The target is an A-factor biosynthesis hotdog domain-containing protein from Orbaceae, possibly just one domain of it. Its site is a largely helical surface, bordered by strands and loops, where polar side chains flank a hydrophobic patch.

Target sequence: MKKLVVVGDKFEEFAKLNGTITQSQLSIMTQLPAKTFAKQSYLMPGLGCKSEEVIGFVEGMDNSEHLDMTSLVSFYSQEIVPNKYTHQKNIHNVLIGKAKKLNECLFELPFIIDERNMFMGDHQTGCHVQGMIITEAFRQTFIAITEEFYLDFENDQESYFIINSMNIEFEDFLFPLPAQIYFEPIDINKNSYRTKMQAKISIKQAEKVCAIMNCAFTVYPMNNISEKEKILANQVLNSYLTDSFIKVA

The starting design is a 63-residue minibinder: MLDDEQEESFLRLFRLGRRYGIRTLYRALQVAMDEDDAERYWQELLENHPEVREAWERALREE

Modelled complex:
Amino acid sequence: MKKLVVVGDKFEEFAKLNGTITQSQLSIMTQLPAKTFAKQSYLMPGLGCKSEEVIGFVEGMDNSEHLDMTSLVSFYSQEIVPNKYTHQKNIHNVLIGKAKKLNECLFELPFIIDERNMFMGDHQTGCHVQGMIITEAFRQTFIAITEEFYLDFENDQESYFIINSMNIEFEDFLFPLPAQIYFEPIDINKNSYRTKMQAKISIKQAEKVCAIMNCAFTVYPMNNISEKEKILANQVLNSYLTDSFIKVA
Amino acid sequence: MLDDEQEESFLRLFRLGRRYGIRTLYRALQVAMDEDDAERYWQELLENHPEVREAWERALREE
């Protein structure tokens, strides 16, 4: 039995390693005659695949004597966070799976990548997941966790997040292999008009912490902050409009 | 040696080329077959099918 990790096509440098294939290479393999295969291949999940196409491989195959897709399909069938809870309009931009509350101080989320996300571009240079993708996954994490577990939203009241600080440190490379995100609330301060949060978010792979973010943010009901923001924007705009042209005259 | 079904399947996938690049096809064969068989099979395809050889040479130059 040969074990093969399947990654999205954009992780092409990683896919040059022994024991890896891309999703396109898998698509070709599902179309080769069975006698082409020297051994049965056991397909293991990597990141970046298009989930509906992975699931569709099973539906299109007569038998799987030479390709065992059980683990791959299970991974790509897992529940992801609804895109409204990450403030993303395109579901392919969602980088986190469903959160699991481990205790009062800790949440665990799977790290998910569909290569059609807007953060990856045409391909990835190097073998690792780029740090800006990890940073966005952390942003989606604190939004999703806060909205699901720390705001009193009975009927989808709109919320507005203001990031007060984000300090991220990259401790090790993270590769396009399964990884888990951990969210730890550090401090929660609520009053009648906003919720302030401090949190530590980390991502682990193969028992290594690859990145850590300490963040602070404030959440308001949309109506409370959007009008104030417009006033501030007008003040800055008017300053720009008048300073440039008053001196000319 | 190549059997007819294997060769026919590869050429069909190659001619659908808009979906697959030639490096992708080569890698799929390398993974599916034993190392020695995959290389021998590939060289046979290159020798017997000029369109495959030309695509392969182009792909090597673009790297």

All structures and binding outcomes here are computed, and none is measured. Each candidate is made from, and compared with, the best design so far, called the parent.

We begin with T24D, in the binder's second helix, where Thr24 rests against target Ser24, Gln25 and Ile28. Predicted affinity is much higher, and this candidate becomes the parent. The aspartate concentrates on target Gln25 and hydrogen-bonds to it, suggesting that a polar partner suits this spot.

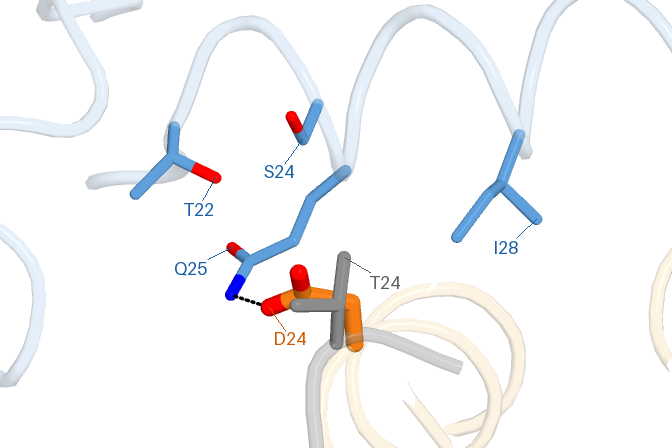
T24D beside target Ser24, Gln25 and Ile28, with the old side chain gray, the new one orange and target residues blue. Throughout, dashed lines are the polar contacts of just the one model drawn; the text counts only contacts that most of the models share.

The next candidate combines M1G, L13M and L25I. Binder Met1 has no stable contact, Leu13 touches target Gln31, and Leu25 touches target Ile28. The result is a predicted loss. The new methionine reaches target Ile28 and Leu32 instead of Gln31, while the isoleucine only grazes Ile28. Either shift could be responsible.

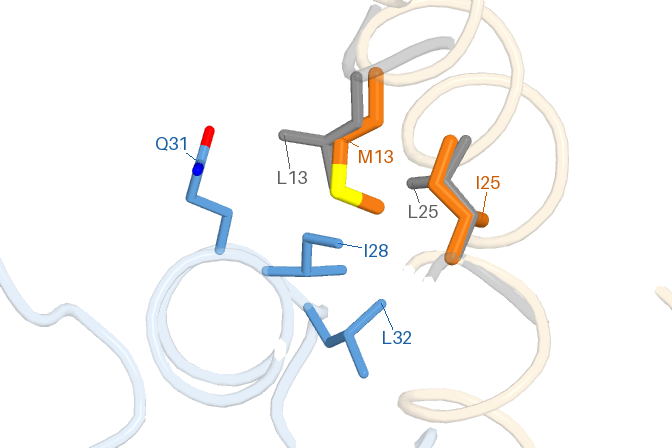
L13M and L25I with target Ile28, Gln31 and Leu32.

L13M alone isolates the replacement of the leucine lying against target Gln31. The calculation disfavors it. Methionine touches target Ile28, Gln31 and Leu32, but binder Tyr20 stops leaning on target Ser27. More contact need not help, perhaps because a flexible chain is costly to hold still.

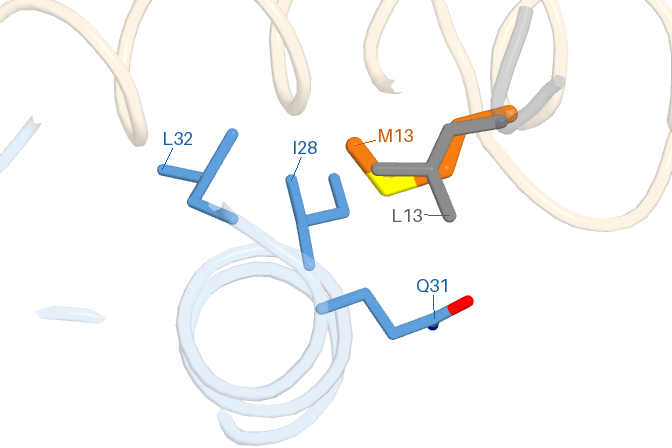
L13M among target Ile28, Gln31 and Leu32.

Now take L13P, D34G and Y41A. Binder Leu13 meets target Gln31, Asp34 brushes target Ala38, and Tyr41 has no lasting target contact. Predicted affinity is far lower. Proline hardly reaches Gln31, and despite new contacts elsewhere, binder Asp3 and Glu5 lose their packing against target Lys35. Proline may distort the first helix, though its effect is not isolated.

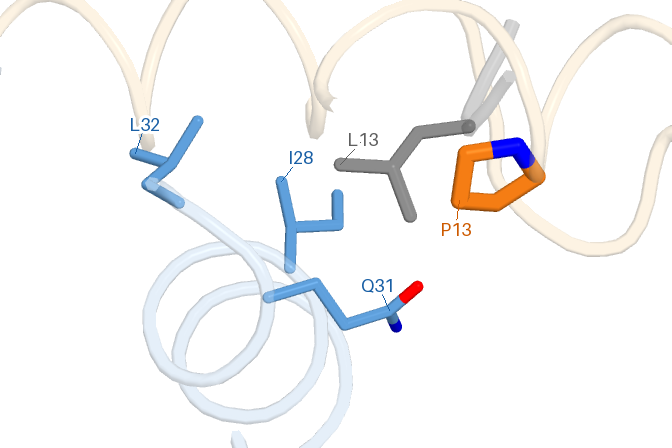
L13P near target Ile28, Gln31 and Leu32.

E5D with L13M alters binder Glu5, which touches target Pro33 and forms a salt bridge with Lys35, and the leucine beside target Gln31. This pair is expected to reduce affinity. Aspartate keeps the salt bridge, and methionine again spreads onto target Ile28 and Leu32. L13M, disfavored alone, is the likelier cause.

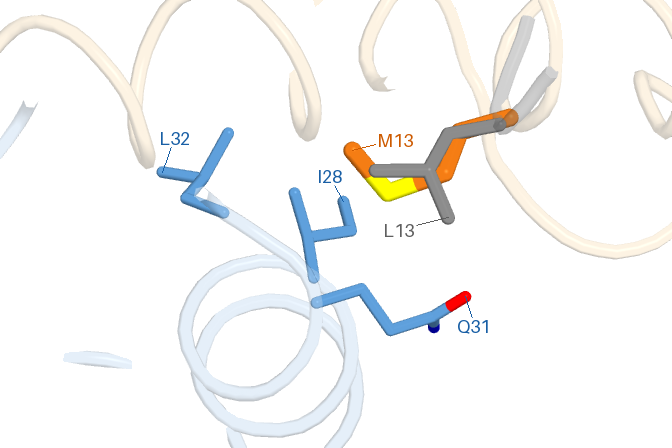
L13M facing target Ile28, Gln31 and Leu32.

Consider R12W, L13V and A32G. Binder Arg12 skims target Gln31 and Leu13 rests on it, while Ala32 touches target Phe37 and shares a backbone hydrogen bond with Ala38. A large predicted loss follows. Tryptophan finds no stable partner, valine adds target Ile28, and glycine retains only faint contacts, without the hydrogen bond. Glycine's flexibility plausibly loosens the end of the second helix, although the other replacements may contribute.

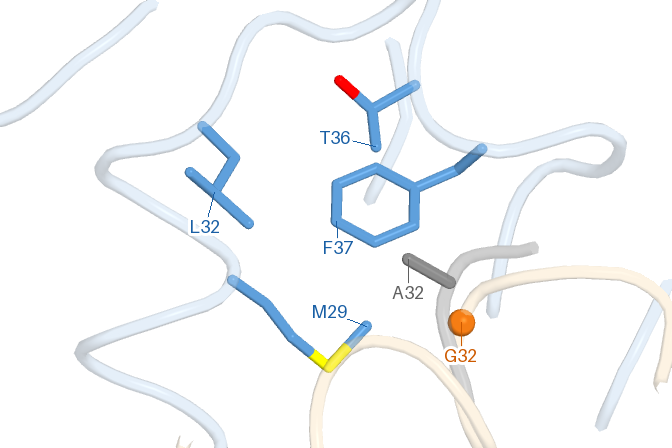
A32G with target Met29, Leu32, Thr36 and Phe37.

In E5D, F14A and G21S, only binder Glu5 starts with steady partners, target Pro33 and Lys35. Predicted affinity is essentially unchanged, so the parent stays. None of the new residues holds a target contact, while binder Phe10 gains one with target Leu32. The Glu5 salt bridge seems dispensable, or its loss is offset.

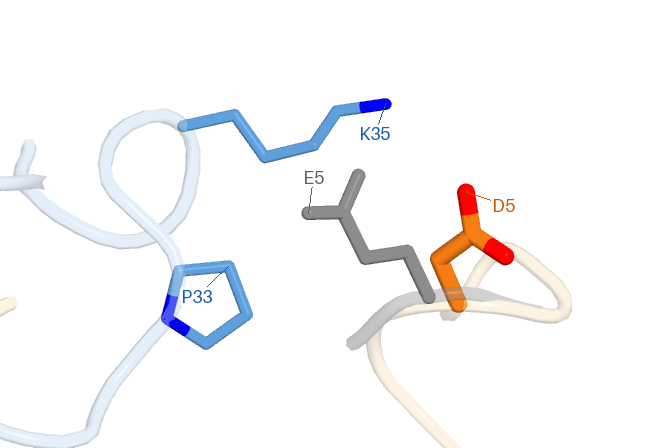
E5D with target Pro33 and Lys35.

E5D is next paired with Q6L. Both original residues touch target Lys35, and the glutamate also meets Pro33. The calculation favors the pair, and both are carried forward. Aspartate keeps only Pro33, while leucine lies against target Pro33 and Thr36. Covering the proline ring with a nonpolar chain is a plausible benefit, but Q6L is never tested alone.

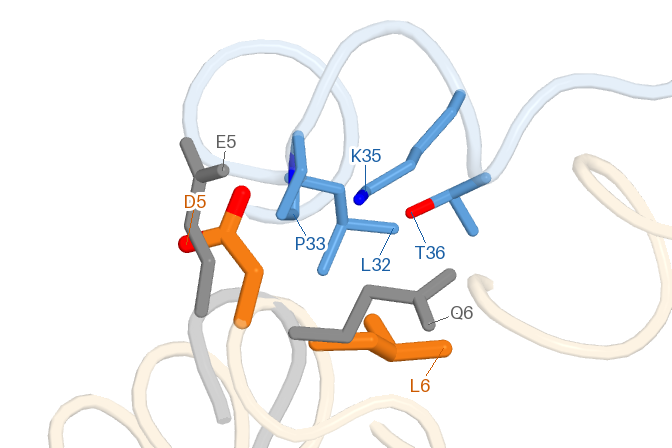
Q6L and E5D beside target Pro33, Lys35 and Thr36.

Y20R, A32I and D34P come together. Binder Tyr20 hydrogen-bonds to target Ser27 and Gln31 and covers Ile28; binder Ala32 meets target Phe37 and Ala38, the latter also grazed by binder Asp34. Predicted affinity falls sharply. Isoleucine adds target Met29 and Thr36, and proline settles against Ala38, but arginine keeps only the Ser27 bond, and binder Met33 loses target Thr36. Removal of the aromatic ring and crowding by isoleucine may both matter.

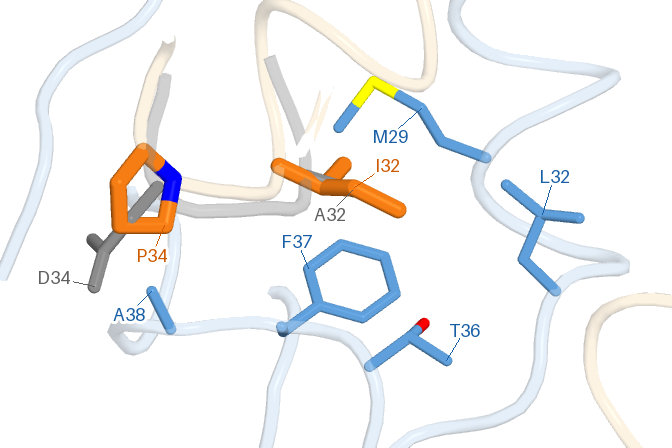
A32I and D34P with target Met29, Thr36, Phe37 and Ala38.

Y20E with A32L again replaces the tyrosine spanning target Ser27, Ile28 and Gln31 and the alanine beside target Phe37. This candidate is strongly disfavored by the calculation. Glutamate holds no contact, and leucine reaches target Met29 and Thr36 as binder Met33 loses the latter. The added packing apparently cannot repay what is lost.

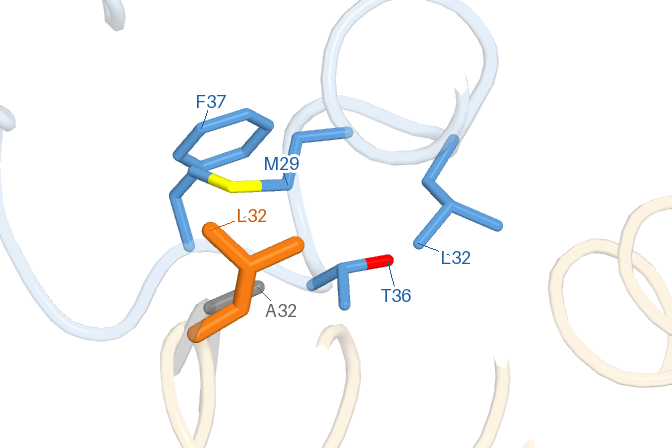
A32L against target Met29, Leu32, Thr36 and Phe37.

Another candidate carries D3Q, S9V and A28Y. Binder Asp3 pairs with target Lys35, Ser9 touches target Pro33, and Ala28 sits against target Ile28. The predicted loss is large. The binder cannot be placed reliably, so contacts offer no explanation. One guess is that tyrosine is too big for the alanine's space.

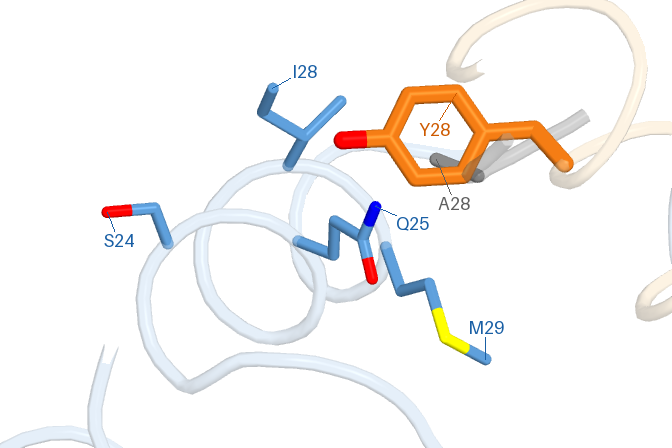
A28Y with target Ser24, Gln25, Ile28 and Met29.

D3H, L25V and A32L replace residues that contact target Lys35, Ile28 and Phe37, respectively. Predicted affinity is much lower. Histidine gives up the salt bridge and valine scarcely reaches Ile28, while leucine again adds target Met29 and Thr36. Thinner cover of Ile28, the lost charge pair or the extra bulk could each contribute.

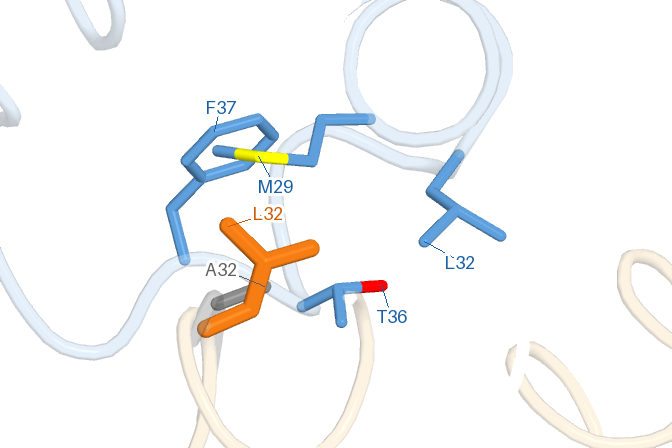
A32L near target Met29, Leu32, Thr36 and Phe37.

R23A and R27K change two binder arginines. Arg23 has no steady partner, whereas Arg27 hydrogen-bonds to the backbone of target Leu17 and Thr20 and lies along Gln25. These replacements are expected to reduce affinity. Lysine keeps Thr20 and Gln25 but loses Leu17. That missing bond may matter, as may an indirect effect of R23A.

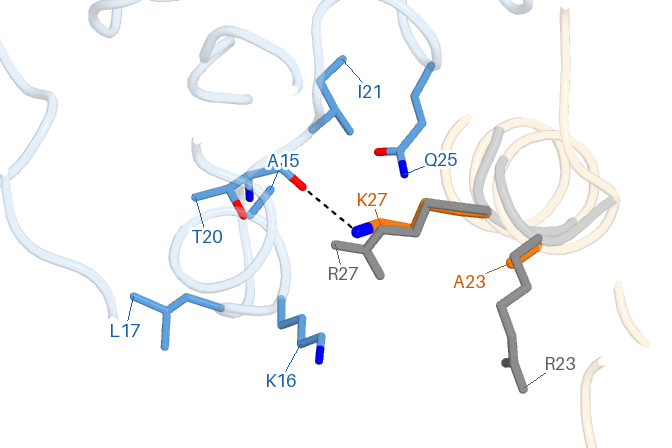
R27K and R23A with target Ala15, Leu17, Thr20 and Gln25.

R27K returns with D4P and S9A. Binder Asp4 holds no target contact, Ser9 touches target Pro33, and Arg27 bonds to the target backbone as before. Here there is a predicted gain, and all three enter the parent. Alanine keeps Pro33, and lysine bonds to the backbone of target Ala15 as well as Thr20. Proline near the start of the first helix and alanine within it may stabilize that helix; lysine's own contribution remains uncertain.

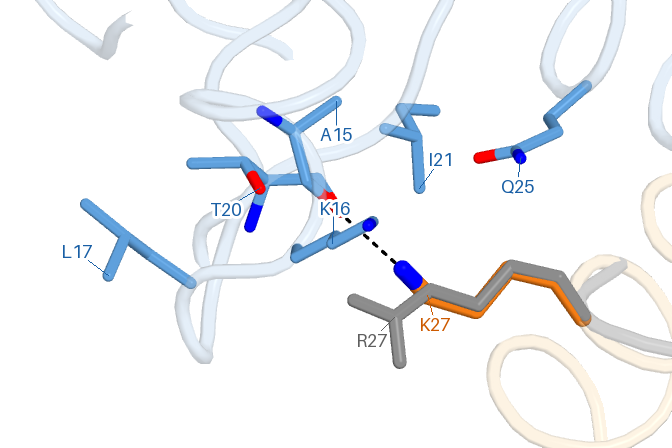
R27K beside target Ala15, Leu17, Thr20 and Gln25.

Turn to L2V, L13Q and R19K. Binder Leu2 has no stable partner, Leu13 rests on target Gln31, and Arg19 brushes target Ser27. Predicted affinity drops steeply. Glutamine gains a hydrogen bond to Gln31, and the other two hold no contact, so the contacts explain little. Perhaps the new bond does not repay stripping water from the amide.

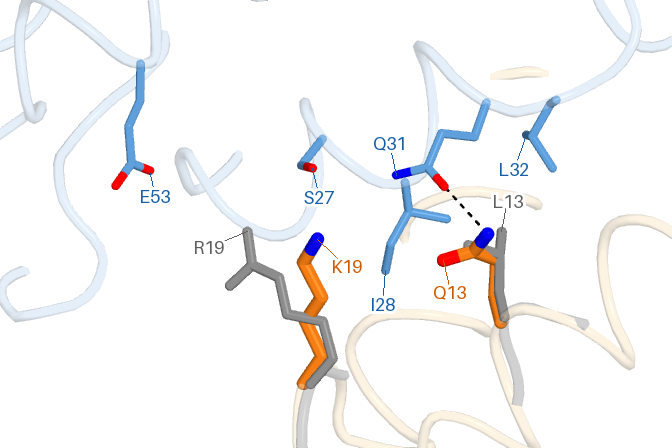
L13Q and R19K with target Ser27, Ile28, Gln31 and Leu32.

Among R18G, V31T and E35D, only binder Val31 starts at the interface, touching target Leu4, Ile21 and Met29 and bonding through its backbone to target Lys2. The set is expected to enhance affinity and is carried forward. Threonine keeps all but Ile21, while binder Leu29 gains packing with target Leu32, and binder Asp3 with target Lys35. The binder may seat itself better, but no single replacement can be credited.

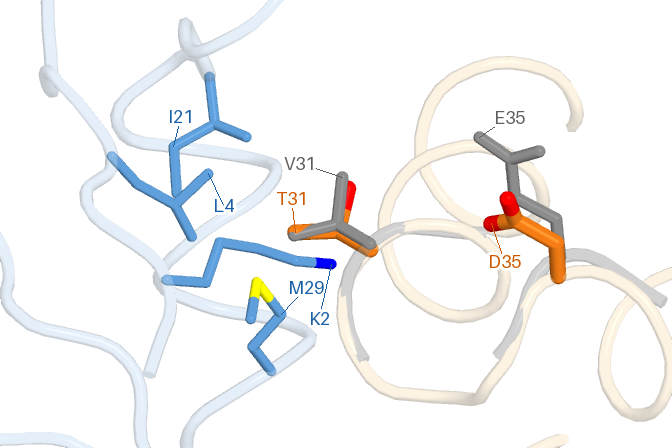
V31T and E35D with target Lys2, Leu4, Ile21 and Met29.

D24L and L29I replace the aspartate bonded to target Gln25 and the leucine touching target Leu32. The calculation strongly disfavors them. Binder Leu24 touches target Gln25 and Ile28 without a hydrogen bond, the isoleucine loses Leu32, and binder Tyr20 lets go of target Ser27. This fits a polar preference at binder position 24, though L29I may share the blame.

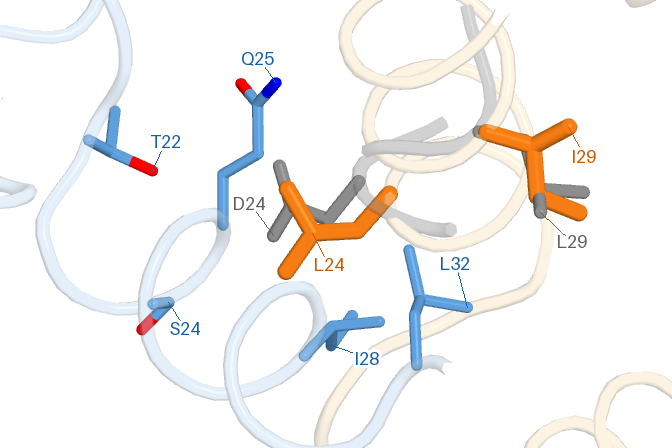
D24L and L29I with target Ser24, Gln25, Ile28 and Leu32.

L13F and A32M enlarge the binder residues facing target Gln31 and Phe37, respectively. Predicted affinity is lower. Both new side chains reach target Leu32, and methionine adds Met29 and Thr36. However, binder Leu29 loses target Leu32, and binder Tyr20 loses its bond to target Gln31. The added bulk seems to displace useful contacts.

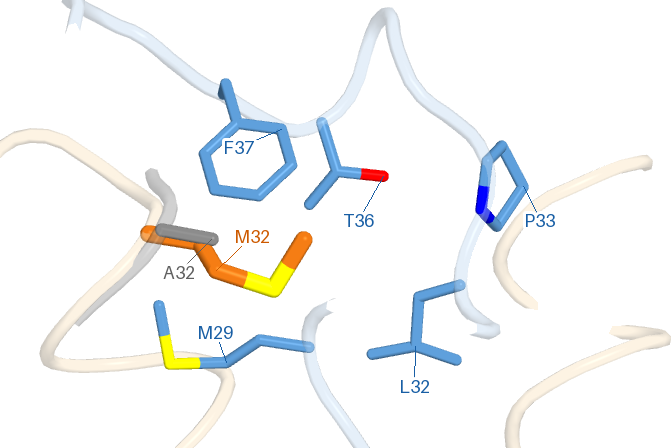
A32M among target Met29, Leu32, Thr36 and Phe37.

The best design overall carries D4P, E5D, Q6L, S9A, R18G, T24D, R27K, V31T and E35D. Its predicted affinity is far higher than that of the start, and its interface is modelled with confidence.

Final sequence: MLDPDLEEAFLRLFRLGGRYGIRDLYKALQTAMDDDDAERYWQELLENHPEVREAWERALREE

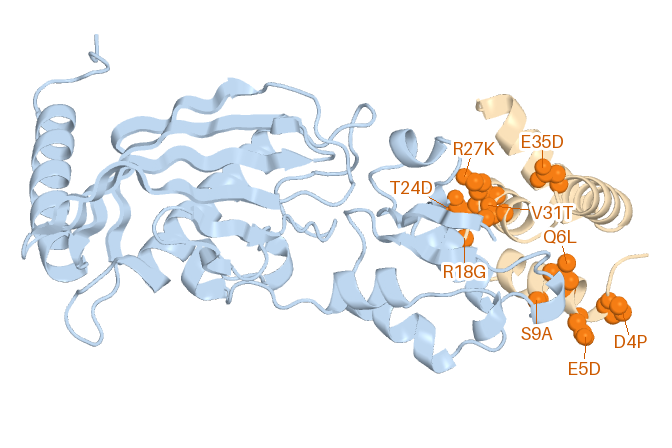
The final complex, with the target pale blue, the binder pale orange and side chains that differ from the start as orange spheres.

What does this target want? On the polar side, the predictions favor aspartate at binder position 24 for target Gln25, the only gain traced to one replacement. They also favor keeping binder Tyr20 across target Ser27, Ile28 and Gln31. Binder position 27 reaches the target backbone with arginine or, depending on context, lysine.

For packing, the favored designs keep binder Leu13 against target Gln31, binder Leu25 and Ala28 against target Ile28, and binder Leu29 by target Leu32. Binder Ala32 meets target Phe37 and Ala38, and threonine or valine at binder position 31 covers target Leu4 and Met29. Binder Leu6 and Ala9 suit target Pro33, with acidic residues nearby for target Lys35.

The predictions argue against replacing binder Leu13, putting a charge at position 20 or leucine at 24, using beta-branched residues at 25 or 29, adding bulk at 28 or 32, and placing glycine at 32. Apart from L13M, these cautions rest on combined replacements and remain inferences.